Engineer: How can a minibinder grip a surface where aromatic rings lie among both acidic and basic side chains? The target is a bacterial nucleotidyl transferase domain-containing protein.

Target: MTDAIILAGGLGTRLKRAVPDLPKPLAQVNGRPFLDLLLTQIERADEVKKVILAVGYRSEQIIEQYANCGRFSFELVFSKEDEPLGTGGAIIKASRLTRTNELLVLNGDSYVDIDIDDLIGFHRESGAPFTIVLKDADDCRRYGKVGVNNESRVISFGEKDSAAGPGLINAGVYVFDRALFEDEAERNLSLETGLLPDYVRYGGYGYIVHGRFIDIGIPETYREAQQYLRGI

Starting binder: MSAAERARIRRRIRRTRRIIRRAREQIQMAREELRALRGSGNERKIRLVRRLLPKFKAHLPQAKRRLRRLQAQLRQ

Analyst: The binder meets it with two helices. It has 76 residues, so every higher residue number here belongs to the target. All structures and binding effects are computed and would need experimental confirmation.

Engineer: On helix 2, Lys45 pairs with Asp198 near Arg201, and Leu52 rests on Leu180 and Tyr202. Would Lys45Glu with Leu52Ile make a stronger or weaker binder?

Analyst: Neither; predicted binding is comparable, so the start remains the incumbent. Glu45 pairs with Arg201 but approaches Asp198, apparently trading one repulsion for another. Ile52 keeps only Tyr202.

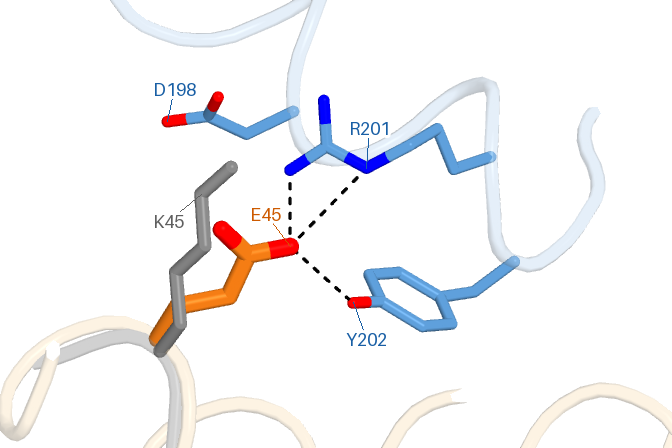
Lys45Glu, with the old side chain gray, the new orange, and target residues Asp198, Arg201 and Tyr202 blue. Each close-up shows one of several predicted models, with close polar atoms joined by dashes; a bond that most other predictions lack is treated as absent in the text.

Engineer: On helix 1, Arg18 grazes Glu151, while Arg22 pairs with it and touches Tyr205. Do Arg18Asp and Arg22Asn lose or gain affinity?

Analyst: They gain predicted affinity, and this design becomes the incumbent. Asp18 forms a salt bridge with Arg153 and a hydrogen bond with Tyr205; Asn22 also bonds to Arg153. That target arginine probably prefers these partners to two positive charges.

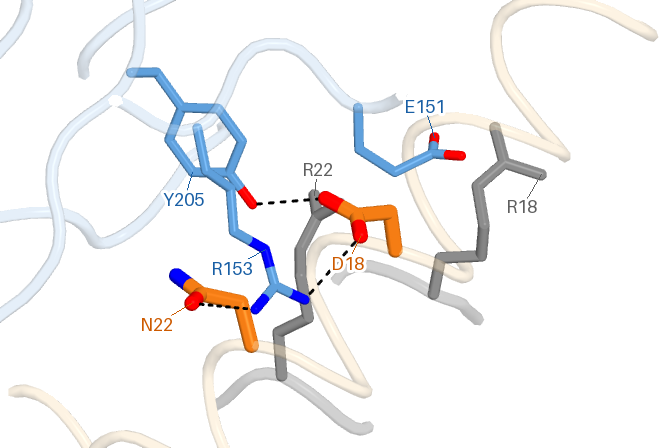
Arg22Asn and Arg18Asp beside Glu151, Arg153 and Tyr205.

Engineer: Arg15 contacts Phe122 and Glu125, Ile19 touches Glu125 and Ser126, Arg21 lies near Arg153, and Leu48 meets Leu180 and Tyr202. How do Arg15Gln, Ile19Phe, Arg21Gln and Leu48Phe affect the favourability of binding?

Analyst: It is predicted to be unaffected, so the incumbent stays. The new rings reach additional target aromatics, but Gln15 loses the Glu125 salt bridge; the effects may cancel.

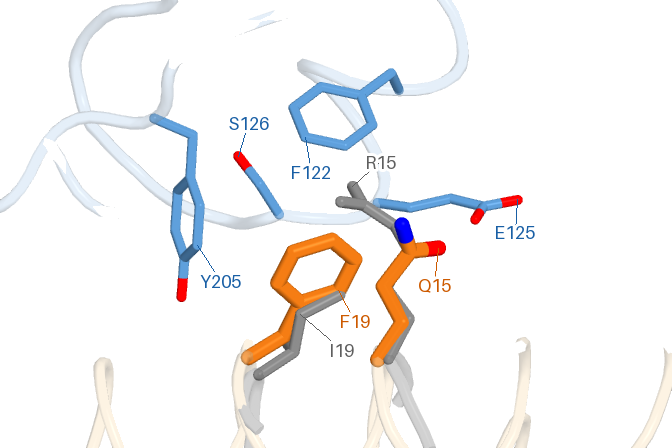
Ile19Phe and Arg15Gln with Phe122, Glu125, Ser126 and Tyr205.

Engineer: Arg15 and Ile19 keep those contacts, then, while Gln26 bonds to Tyr202's backbone and Met29 leans on that residue. Is binding lower or higher after Arg15Phe, Ile19Val, Gln26Ala and Met29Gln?

Analyst: Higher, as modelled, and all four carry forward. Phe15 lies against Phe122, Ser126 and Tyr205, Val19's backbone bonds to Tyr205, and Ala26 and Gln29 touch Tyr202. Aromatic packing plausibly helps, though no substitution is isolated.

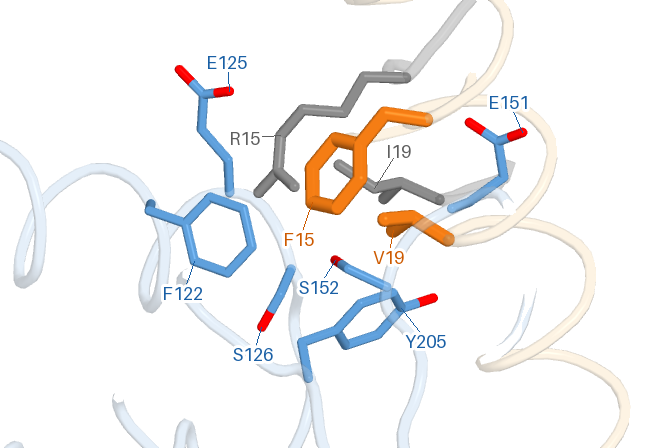
Arg15Phe and Ile19Val with Phe122, Ser126 and Tyr205.

Engineer: Ile9 has no lasting target contact, and Asn22 touches Arg153 and Tyr205. How would binding shift with Ile9Leu and Asn22Arg?

Analyst: No shift is expected, and neither is kept. Leu9 stays off the target; Arg22 bonds to the backbones of Gly127 and Tyr202. Arginine's harmless return hints that Asp18 matters more in the earlier pair.

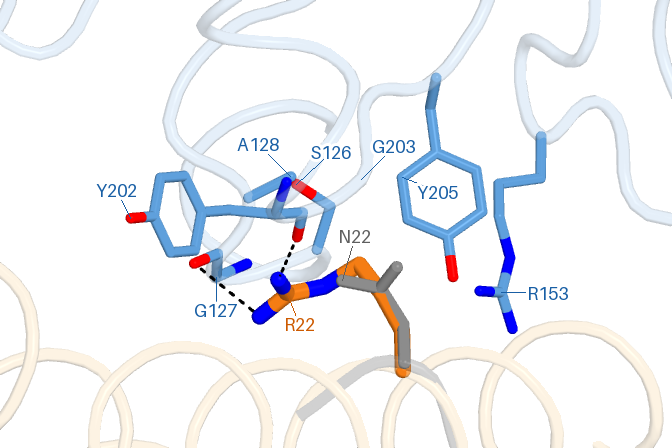
Asn22Arg among Gly127, Arg153, Tyr202 and Tyr205.

Engineer: Arg11 skims Glu151. Gln29, Leu52 and Phe56 share Tyr202, with Leu52 also on Leu180 and Phe56 on Pro129. Would Arg11Val, Gln29Met, Leu52Ala and Phe56Met give a stronger or weaker binder?

Analyst: Far weaker, by prediction, so they are dropped. Ala52 loses both partners, Met56 loses Pro129, and Met29 moves to Arg201. Lost hydrophobic packing is the likely cost.

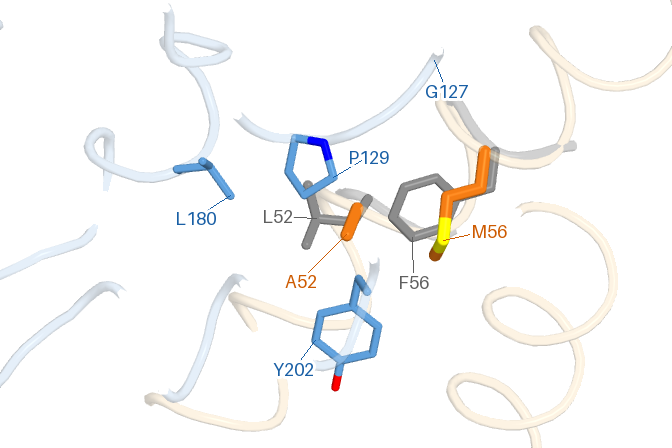
Phe56Met and Leu52Ala facing Pro129, Leu180 and Tyr202.

Engineer: Val19 touches Ser126, Asn22 bonds to Arg153, Arg51 pairs with Glu182 and Asp183, and Arg66 meets Glu125. Is affinity lost or gained with Val19Thr, Asn22Gln, Arg51His and Arg66Tyr?

Analyst: Neither, as computed; the incumbent holds. His51 replaces the salt bridges with a hydrogen bond to Glu182, and Tyr66 disengages. Thr19's packing against Tyr205 and Gln22's bond to Tyr202's backbone may compensate.

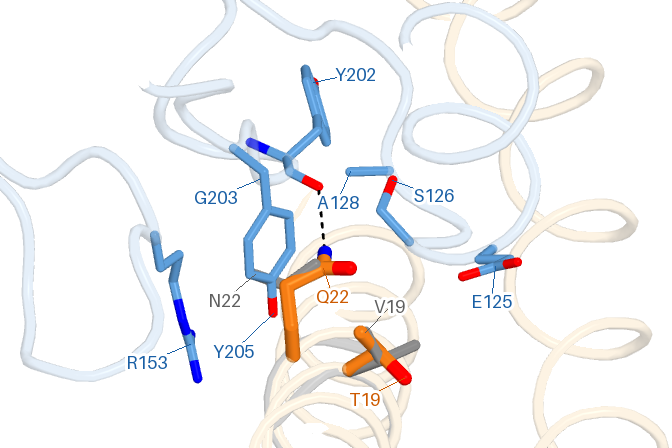
Asn22Gln and Val19Thr near Ser126, Arg153, Tyr202 and Tyr205.

Engineer: Arg12 pairs with Glu125, Arg21 neighbours Arg153, Gln29 touches Tyr202, and Glu33 links Arg201 and Tyr202. What do Arg12Gln, Arg21Glu, Gln29Met and Glu33Asp do to binding favourability?

Analyst: It is essentially unchanged in the prediction, so none is retained. Asp33 preserves both links. Gln12 releases Glu125, but Arg66 pairs with it instead, perhaps covering the loss.

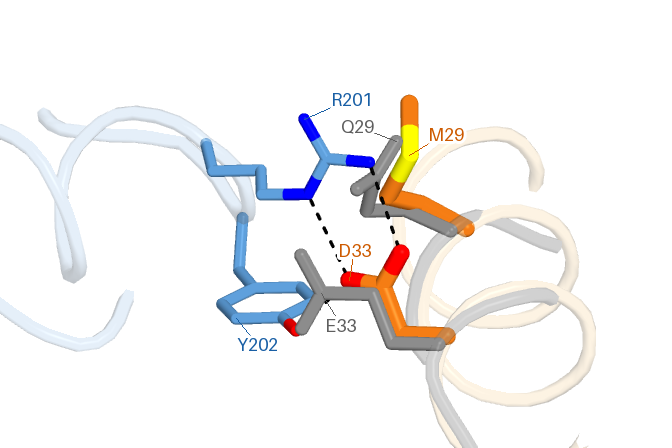
Glu33Asp and Gln29Met beside Arg201 and Tyr202.

Engineer: Asp18 bonds to Asn149, Arg153 and Tyr205, and Asn22 to Arg153. Is binding lower or higher after Asp18Arg and Asn22Asp?

Analyst: Predicted binding is lower, and the incumbent stands. Arg18 merely rests against Glu151. Asp22 picks up bonds to Arg153 and Tyr205, but an acid one turn along apparently cannot replace Asp18's network.

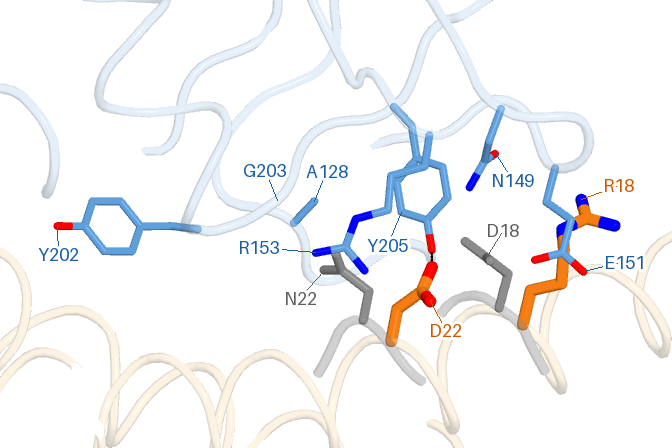
Asn22Asp and Asp18Arg with Asn149, Glu151, Arg153 and Tyr205.

Engineer: Arg31 has no stable target partner, while Glu33 holds Arg201 and Tyr202. How would Arg31Gln and Glu33Asp shift binding?

Analyst: The prediction shows no real shift, leaving the incumbent in place. Gln31 remains unengaged and Asp33 makes both bonds, so the shorter acid seems sufficient.

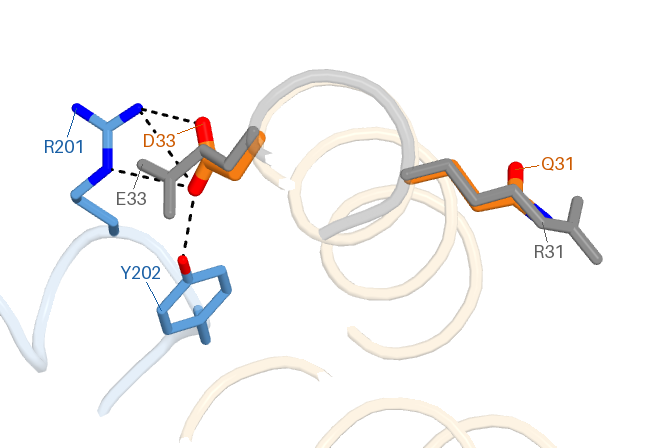
Glu33Asp and Arg31Gln, shown with Arg201 and Tyr202.

Engineer: Alongside Glu33's two bonds, Val49 just brushes Tyr202. Would Glu33Met with Val49Glu bind more strongly or weakly?

Analyst: Comparably, as modelled, so neither is adopted. Met33 touches Arg201 without a salt bridge, and Glu49 takes over the hydrogen bond to Tyr202. That bridge appears dispensable.

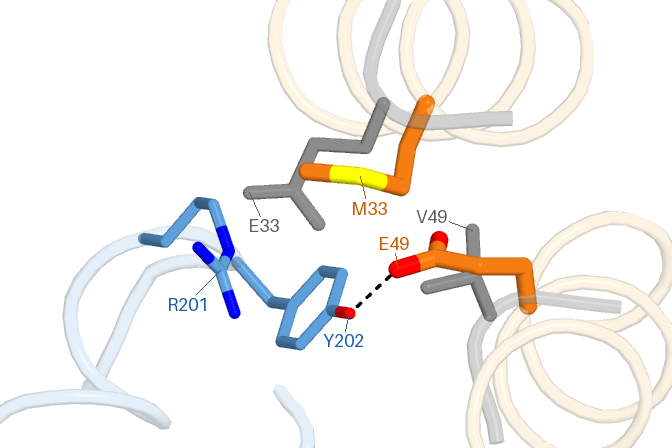
Glu33Met and Val49Glu around Arg201 and Tyr202.

Engineer: Asn22 meets Arg153, Arg51 holds Glu182 and Asp183, Lys55 grazes Asp177, and Arg66 contacts Glu125. Do Asn22Glu, Arg51Thr, Lys55Leu and Arg66Ile lose or gain affinity?

Analyst: They lose predicted affinity and are discarded. Glu22 pairs with Arg153 while Asp18 loses that bridge, suggesting competition. Thr51 also gives up both acidic partners, so the cause may be shared.

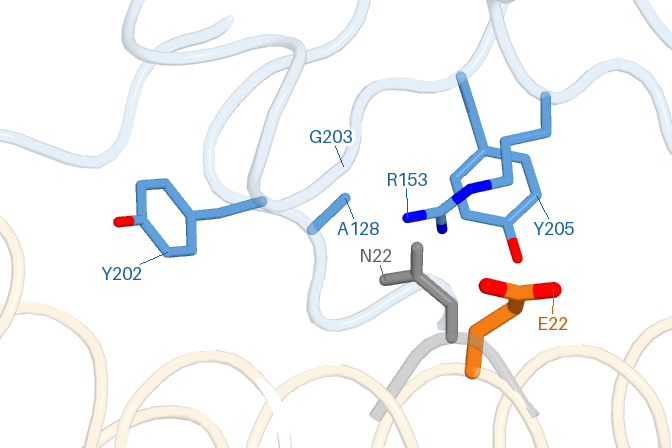
Asn22Glu near Arg153 and Tyr205.

Engineer: Asp18 ties together Asn149, Arg153 and Tyr205, and Phe56 spans Pro129 and Tyr202. How does binding favourability respond to Asp18Gln and Phe56Ser?

Analyst: It falls sharply in the prediction; the incumbent remains. Gln18 touches only Glu151, and Ser56 has no lasting contact. Both the polar and the hydrophobic loss could contribute.

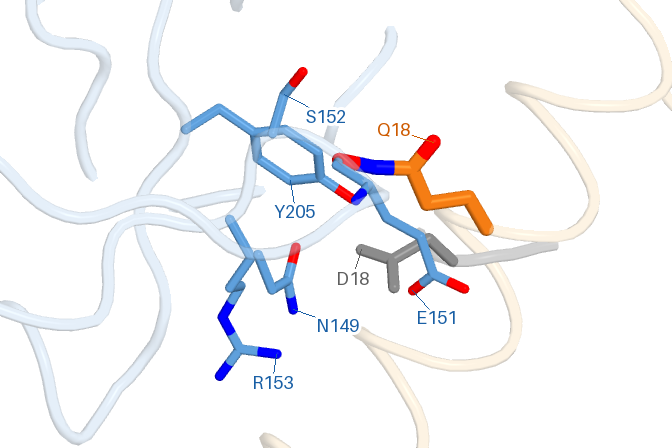
Asp18Gln with Asn149, Glu151, Arg153 and Tyr205.

Engineer: Phe15 sits against Phe122, Ser126 and Tyr205, and Glu25 pairs with Arg153. Is binding lower or higher after Phe15Val and Glu25Trp?

Analyst: Much lower, as computed, so both are rejected. Val15 loses touch with the target. Trp25 spreads from Arg153 to Tyr202, but neither it nor Asp18 now forms a salt bridge with Arg153. Added bulk seemingly cannot repay those losses.

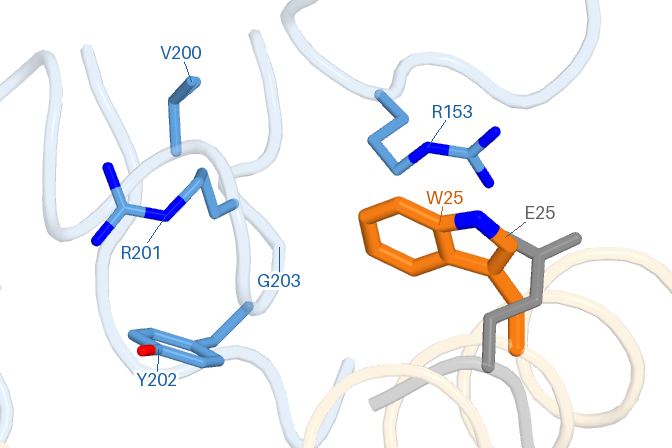
Glu25Trp beside Arg153, Arg201, Tyr202 and Gly203.

Engineer: Arg44 touches Asp183 and Glu184 near Arg187, and Arg66 bonds to Glu125's backbone. How would binding shift with Arg44Gln and Arg66Met?

Analyst: It is expected to stay level, so the incumbent continues. Gln44 sheds a repulsion and bonds to Glu184, while Met66 leaves the target. These effects may be minor or offsetting.

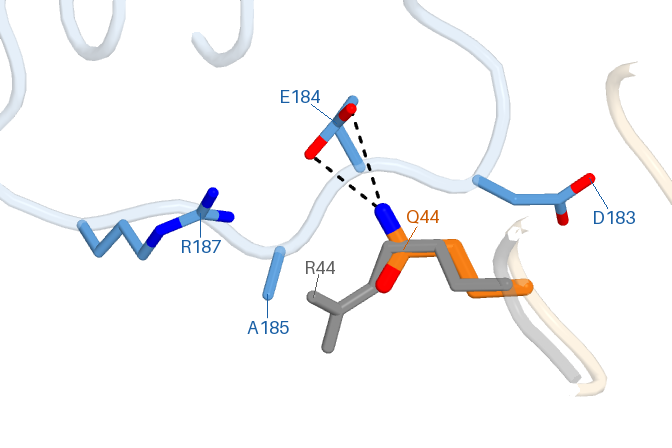
Arg44Gln with Asp183, Glu184 and Arg187.

Engineer: Arg47 pairs with Asp183, and Phe56 covers Pro129 and Tyr202. Would Arg47Ile and Phe56Tyr make a stronger or weaker binder?

Analyst: Weaker, by prediction, and neither is kept. Ile47 loses the salt bridge. Tyr56 bonds to Tyr202's backbone, but packing against that residue from positions 26, 29 and 56 disappears. Either substitution could be responsible.

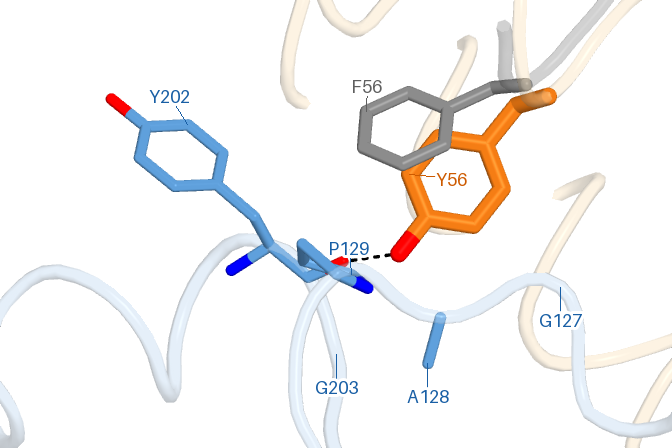
Phe56Tyr beside Ala128, Pro129 and Tyr202.

Engineer: Which design is best overall?

Analyst: The one carrying Arg15Phe, Arg18Asp, Ile19Val, Arg22Asn, Gln26Ala and Met29Gln. Its interface is confidently modelled, and its predicted binding is far better than the start's.

Final binder: MSAAERARIRRRIRFTRDVIRNAREAIQQAREELRALRGSGNERKIRLVRRLLPKFKAHLPQAKRRLRRLQAQLRQ

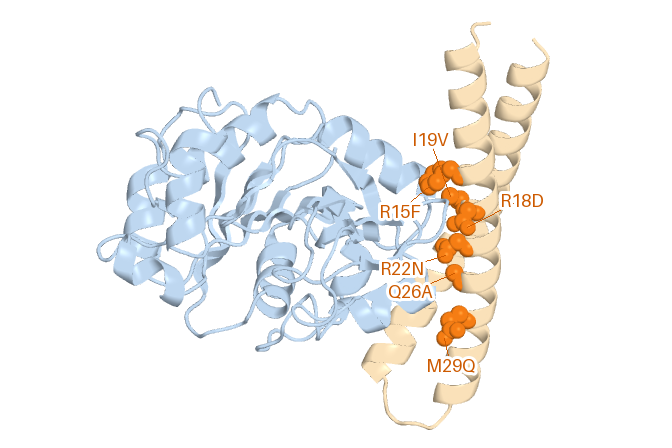
The final complex, with the target pale blue, the binder pale orange and the substituted side chains as orange spheres.

Engineer: What does this target want from a binder?

Analyst: Substitutions come in groups here, so individual roles are inferred. On helix 1, the predictions favour an aromatic ring at 15 against Phe122 and Tyr205, and aspartate at 18 linking Asn149, Arg153 and Tyr205, with Glu25 also facing Arg153. On helix 2, they favour a sizeable aliphatic residue at 52 and phenylalanine at 56 over Leu180, Pro129 and Tyr202, with Arg47 and a hydrogen-bond donor at 51 facing the acids around Asp183.

Positions 19, 29, 33, 44 and 66 appear tolerant, and 22 accepts asparagine, glutamine or arginine. The predictions argue against small side chains at 15, 52 or 56, removing the acid at 18, or placing one at 22.